The target is the endoribonuclease YbeY from Chloroflexota.

Target sequence: MLECELSVQIDQPFQGCVDGEWLRRVVEETLAREGVSSRVELGLVITDTETIRQLNKSYRGRDEATDVLSFALLEDLEPTPFINPPDGVLHLGEVILCYPQASLQAEEHHHPIERELALLVIHGVLHLLGHDDEEPEAEAKMRAREERILGELKYDRLL

Starting minibinder: SYLEEFKELIEEMKEVIAEQEELKEKSNLIKVLLMRLEAALKRVKTWVEALEEAGPENKEIIKVLKGLAKRAKEIMELARETIEEVRN

This is the structural model for those sequences.
Amino acid sequence: MLECELSVQIDQPFQGCVDGEWLRRVVEETLAREGVSSRVELGLVITDTETIRQLNKSYRGRDEATDVLSFALLEDLEPTPFINPPDGVLHLGEVILCYPQASLQAEEHHHPIERELALLVIHGVLHLLGHDDEEPEAEAKMRAREERILGELKYDRLL
Amino acid sequence: SYLEEFKELIEEMKEVIAEQEELKEKSNLIKVLLMRLEAALKRVKTWVEALEEAGPENKEIIKVLKGLAKRAKEIMELARETIEEVRN
């Protein structure tokens, strides 16, 4: 049975702009649709442009803002006697969202901000699960997964 | 490796805190790094417990991991104090 421990951090300027419980449901639906049945831990952060720029610079070498950044904890990065986590909890990592960039994209796409945030969360979680979008075929597959998951959620909050 | 990522996260937090003049601008960054360090520390503690139960042949890596855990706890406490000072 899926058991998800999600740590949510919504930085102060955005506390009244973001429904954390809605985003928790988006995460859980994504994990369920992707067939995750283990205990899972991950973090979700909603932050500002400067913070995500600094993270992007430090870890990707790009001194620019982005809409979403994912820090996957890959269990296969180093040979250890503990290939899987000893406590049986899958630690996926963190998804970091830039609220101002999401707001701009929602306007450009003619969507409510809640739909844009959900799409970015889905995208980030799929990356934590090992999906990529580097090639056009992979990008199309990832986009199709995102739209399917979003479709399952749309009548709960997106009115 | 995960061990190298944990070491790098500790060092990044130290660098962020050392830049005192920009601290108000970096409060949110420090909070993100705290979340990441807390997650990493949980995994390290779990690994140490498992290695200790596996037997004495892992003494050296256990020592390294315990040292990193101690360093992480110290920098995390300093980070929390730093955030509180910025808010006041």

All structures and binding effects described here were computed, and none was measured.

Trial 1 combined the binder substitutions V32R, R36A and R43Q, and the modelled interface deteriorated sharply. All lay on helix 2. In the starting design, V32 rested against the target's V45 and L55, R36 against its F71 and E94, and R43 against its L73 and H91. The variant had no reliable pose. Placing a charge against hydrophobic residues and removing the long arginine side chains could each have contributed.

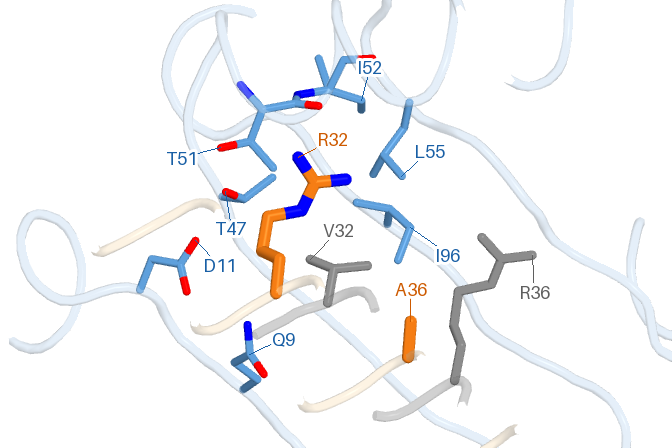
V32R and R36A, laid onto the earlier pose near target T47, L55 and I96, with old side chains in gray, new ones in orange and target residues in blue. In every panel, a dashed line is a polar contact in that particular model; some don't hold up in repeat predictions, and the text doesn't count them.

Trial 2 tested M35F on helix 2, which was predicted to boost binding. The methionine had lain across the target's strand residues S7, G43, V45 and E94. Phenylalanine kept these contacts and added Q9, plausibly because a flat ring could cover the surface left open by the glycine. The backbone of binder K31 also gained a hydrogen bond to target Q9, and binder R43 formed salt bridges with target E41 and D87. This variant became the baseline.

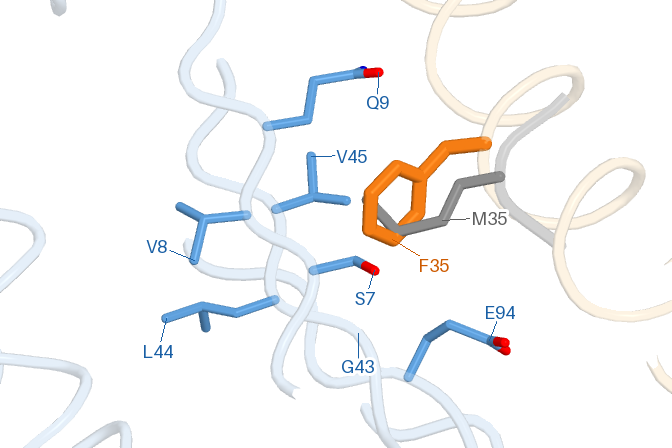
M35F with target S7, Q9, G43, V45 and E94.

In trial 3, L29I ranked worse. On helix 2, leucine had touched T51, Q54 and L55 of a target helix, whereas isoleucine reached only Q54 and L55. Branching closer to the backbone may have fitted this surface less well, and a new contact between binder E12 and target Y59 did not compensate. L29 was retained.

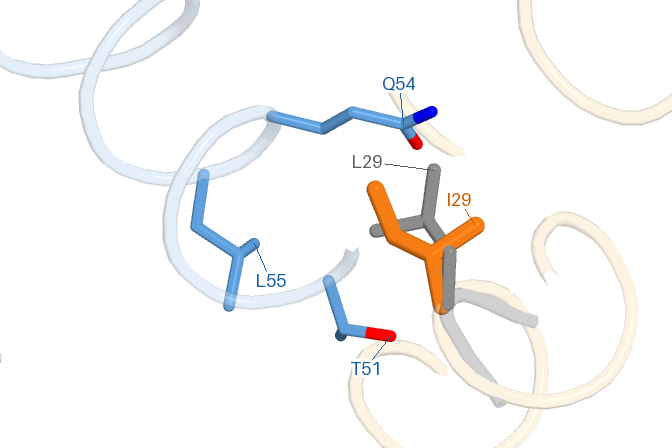
L29I with target T51, Q54 and L55.

The pairing of S1K and V32N in trial 4 was predicted to be strongly deleterious. The backbone of binder S1 had hydrogen-bonded to target D76, while V32 made only glancing contact with a patch including target V45, L55 and I96. No dependable pose emerged. A polar amide probably suited that partly hydrophobic patch poorly, although its effect could not be separated from that of S1K.

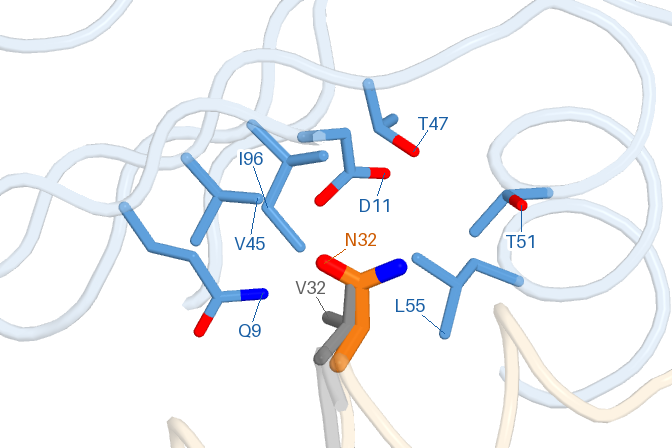
V32N with target V45, T47, L55 and I96.

Trial 5, N28H, was predicted to be neutral. Like the asparagine, histidine at this helix 2 position hydrogen-bonded to target D48 and touched D11 and T51. Its additional contact with target P13 brought no evident advantage, and the baseline stayed as it was.

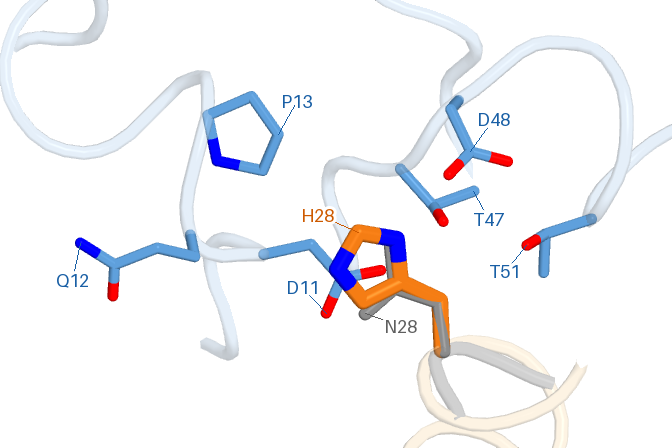
N28H with target D11, P13, D48 and T51.

With E22K, K31R and L78Q in trial 6, the design was predicted to bind more tightly. Binder positions 22 and 78, on helices 1 and 3, had no persistent target contact before or after. Position 31 lost its backbone hydrogen bond to target Q9, and the arginine merely grazed Q9 and D11. Elsewhere, binder N28 gained a hydrogen bond to the backbone of target Q12, and binder E5 no longer sat close to the like charge of target D76. The contacts at the substituted positions did not explain the gain. All three substitutions entered the baseline.

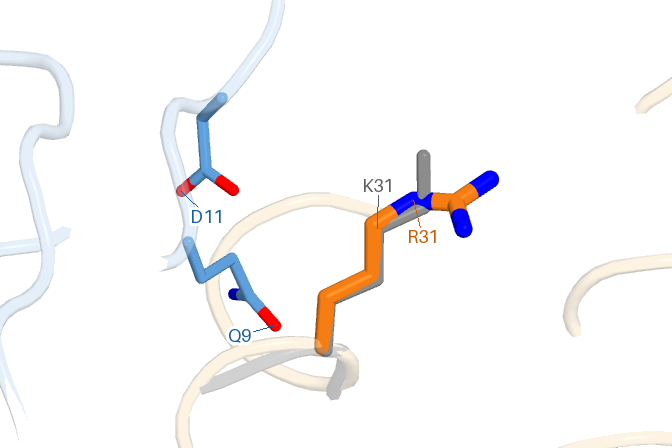
K31R with target Q9 and D11.

Trial 7 introduced N28P, F35I and W47Y along helix 2, and the modelled interface improved greatly. Proline gave up the hydrogen bonds to target Q12 and D48 and rested on T51. Isoleucine kept only Q9 of the phenylalanine's partners. Tryptophan had touched target E75, L77, F82 and P86, of which tyrosine kept only P86.

The pose also shifted. Binder R31 gained a salt bridge with target D11, A39 met target H91, and R43 met target L73, while contacts from binder Y2 and E12 and a salt bridge from K42 to target E5 disappeared. Since the substituted residues themselves lost partners, the benefit may have come from the new seating, and no single substitution could be credited. The whole set was carried forward.

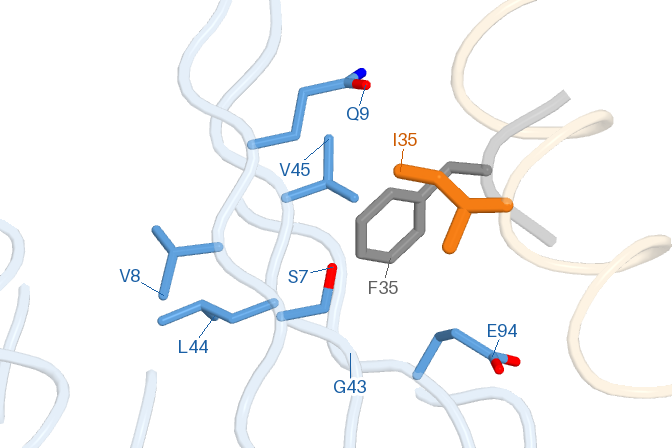
F35I with target S7, Q9, G43, V45 and E94.

Trial 8 restored phenylalanine with I35F and added E74H on helix 3. It ranked better. The ring again covered target S7, Q9, G43, V45 and E94, and histidine removed a negative charge near target D76 without making a lasting contact of its own. Binder R36 and R43 gained salt bridges with target E94 and E41, respectively, and R31 traded its salt bridge with target D11 for a backbone hydrogen bond to Q9. Fuller packing and reduced repulsion were both plausible causes, and the pair joined the baseline.

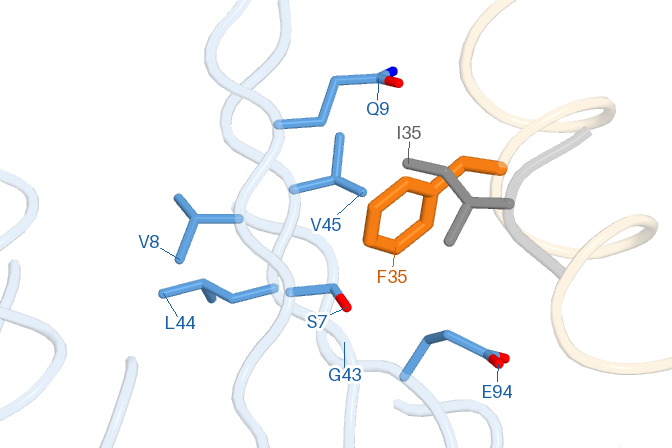
I35F with target S7, Q9, G43, V45 and E94.

In trial 9, P28M, L33N and Y47D were together predicted to diminish binding severely. Binder P28 had only brushed the region around target D48 and T51, L33 had lightly touched target L55, and Y47 had rested on target P86. The variant could not be placed with confidence. Exchanging an aromatic ring for a negative charge on this acidic target was one possible cause, as was disturbing helix 2 with asparagine. None was kept.

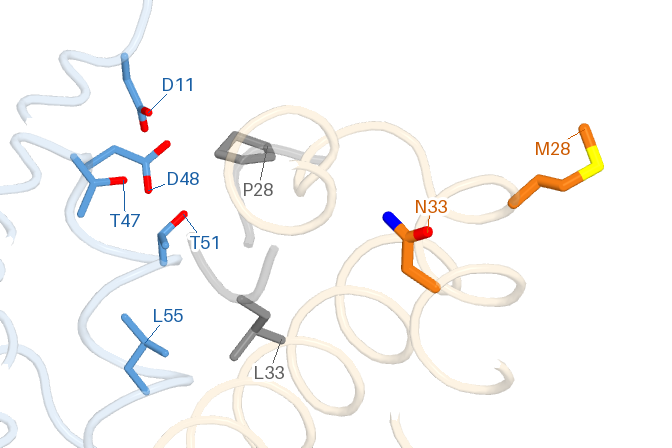
P28M and L33N, laid onto the earlier pose near target D11, D48, T51 and L55.

Trial 10 brought together V32M, R43H and R71E, and it ranked far worse. Methionine extended the reach of position 32 from target L55 to V45, T47, T51 and I96. Histidine at 43 hydrogen-bonded to target H91 but lost the arginine's salt bridges with target E41 and D87 and its hydrogen bond to the V89 backbone. On helix 3, binder R71 had formed salt bridges with target D76 and E94 and hydrogen bonds to the backbone of target F71 and A72. Glutamate only skimmed target Y59 and F71. The lost polar networks probably outweighed any benefit from the added packing, and the baseline stood.

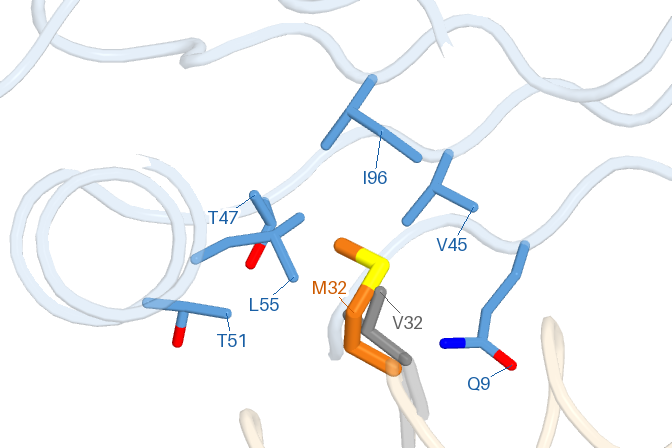
V32M with target V45, T47, T51, L55 and I96.

Under L29Q, F35H and Y47L in trial 11, the modelled interface deteriorated markedly. The substitutions replaced the binder's leucine against target T51, Q54 and L55, its phenylalanine over target G43 and V45, and its tyrosine on target P86. No credible pose remained. Making positions 29 and 35 more polar may have weakened the hydrophobic packing, but individual effects were unresolved, and the variant was dropped.

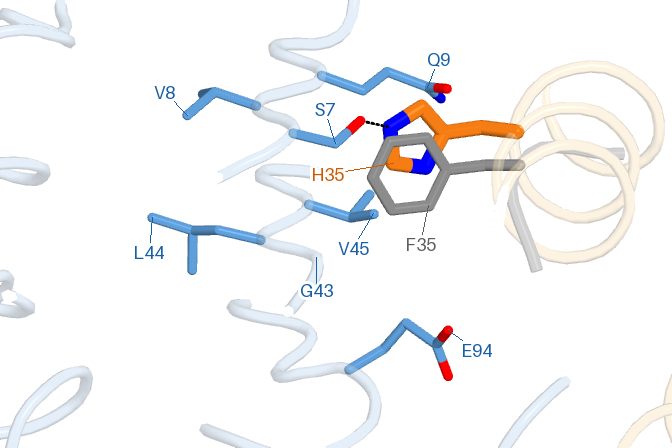
F35H with target S7, Q9, G43, V45 and E94.

Trial 12 made the substitutions V32P, L33V and R71E, which were predicted to be highly deleterious. Binder V32 and, more lightly, L33 had touched target L55, while R71 had bridged target D76 and E94. The variant's pose was too uncertain to interpret. Proline within helix 2 could have distorted it, and glutamate at 71 would be expected to repel the arginine's acidic partners. The baseline was unchanged.

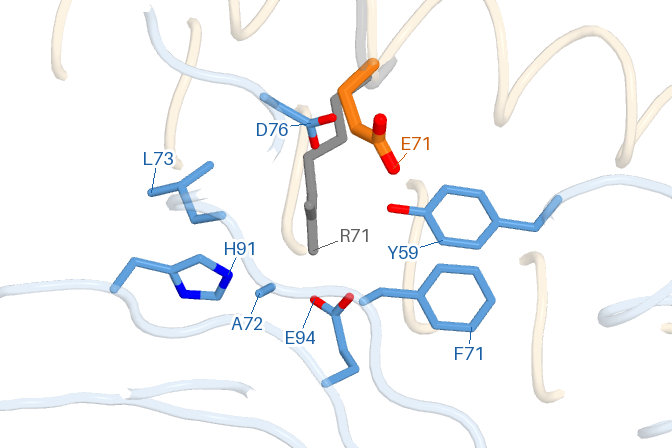
R71E, laid onto the earlier pose near target F71, A72, D76 and E94.

With K42E alone, in trial 13, the design was predicted to bind much more weakly. This helix 2 lysine had formed a salt bridge with target E41, whereas glutamate found no stable partner. The pose shifted, binder R43 lost its links to target D87 and V89, and binder T46 left target P86. The charge reversal thus appeared to unsettle neighbouring contacts as well as its own. K42 stayed.

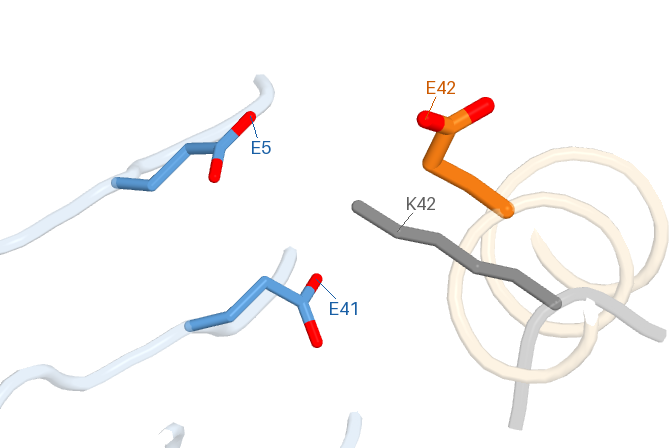
K42E with target E5 and E41.

Trial 14 paired R31Q with F35Y and ranked much worse. Glutamine preserved the backbone hydrogen bond to target Q9. Tyrosine kept most of the ring's packing and hydrogen-bonded to the backbone of target S7 and L44, but lost contact with E94. Binder R43 gained a salt bridge with target E94 while losing D87 and V89, and binder K42 lost target E41. Accommodating the hydroxyl may have disturbed these contacts, though the loss of positive charge at 31 could also have mattered. Neither substitution was adopted.

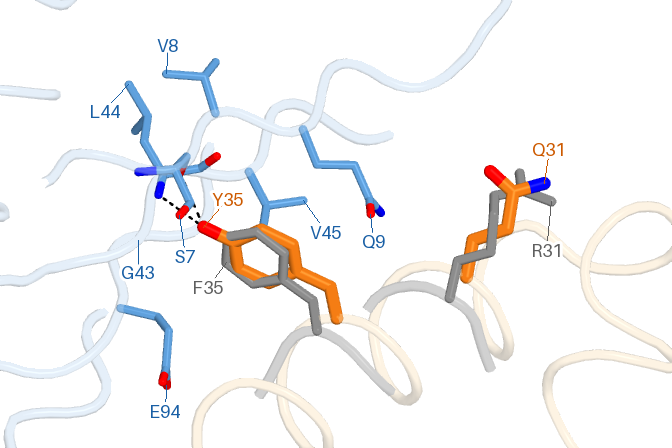
F35Y and R31Q with target S7, Q9, L44 and E94.

In trial 15, E60R on helix 3 left predicted binding essentially unchanged. Glutamate had leaned against target I83, while arginine instead hydrogen-bonded to the backbone of target F82, and binder H74 gained contact with target Y59. The exchange appeared roughly even, and E60 remained.

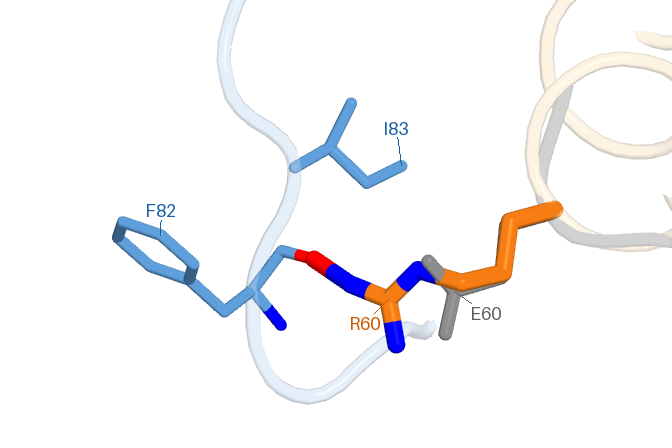
E60R with target F82 and I83.

The best design overall came from trial 8. It ranked far better than the start, had a confidently predicted interface, and carried E22K, N28P, K31R, M35F, W47Y, E74H and L78Q.

Final sequence: SYLEEFKELIEEMKEVIAEQEKLKEKSPLIRVLLFRLEAALKRVKTYVEALEEAGPENKEIIKVLKGLAKRAKHIMEQARETIEEVRN

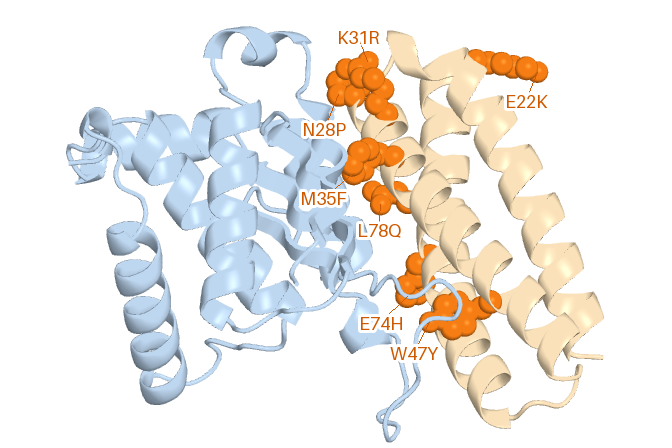
The final complex, with the target in pale blue, the binder in pale orange and side chains that differ from the start as orange spheres.

For this target, the predictions favored an interface carried by helix 2, with hydrophobic packing flanked by positive charges. Phenylalanine at binder position 35 suited the strand surface around target G43 and V45, outperforming methionine directly, although isoleucine was tolerated in a shifted pose. Leucine at 29 and valine at 32 met target L55, while T46, Y47 and A50 gathered around target P86. Binder R36, K42, R43 and R71 paired with the target's acidic E41, D76, D87 and E94. Helix 3 added packing from V64 and L68 on target I83 and L73, and hydrogen bonds from Q78 to target Q54 and S58. Positions 28 and 60 allowed some variation.

The predictions argued most directly against a negative charge at 42 and isoleucine at 29. Combined substitutions also suggested, less conclusively, avoiding acidic residues at 47 and 71, the loss of arginine at 43, polar residues or proline at 32, and histidine or tyrosine at 35. Extra contacts at one position were not favored when they came with the loss of salt bridges elsewhere.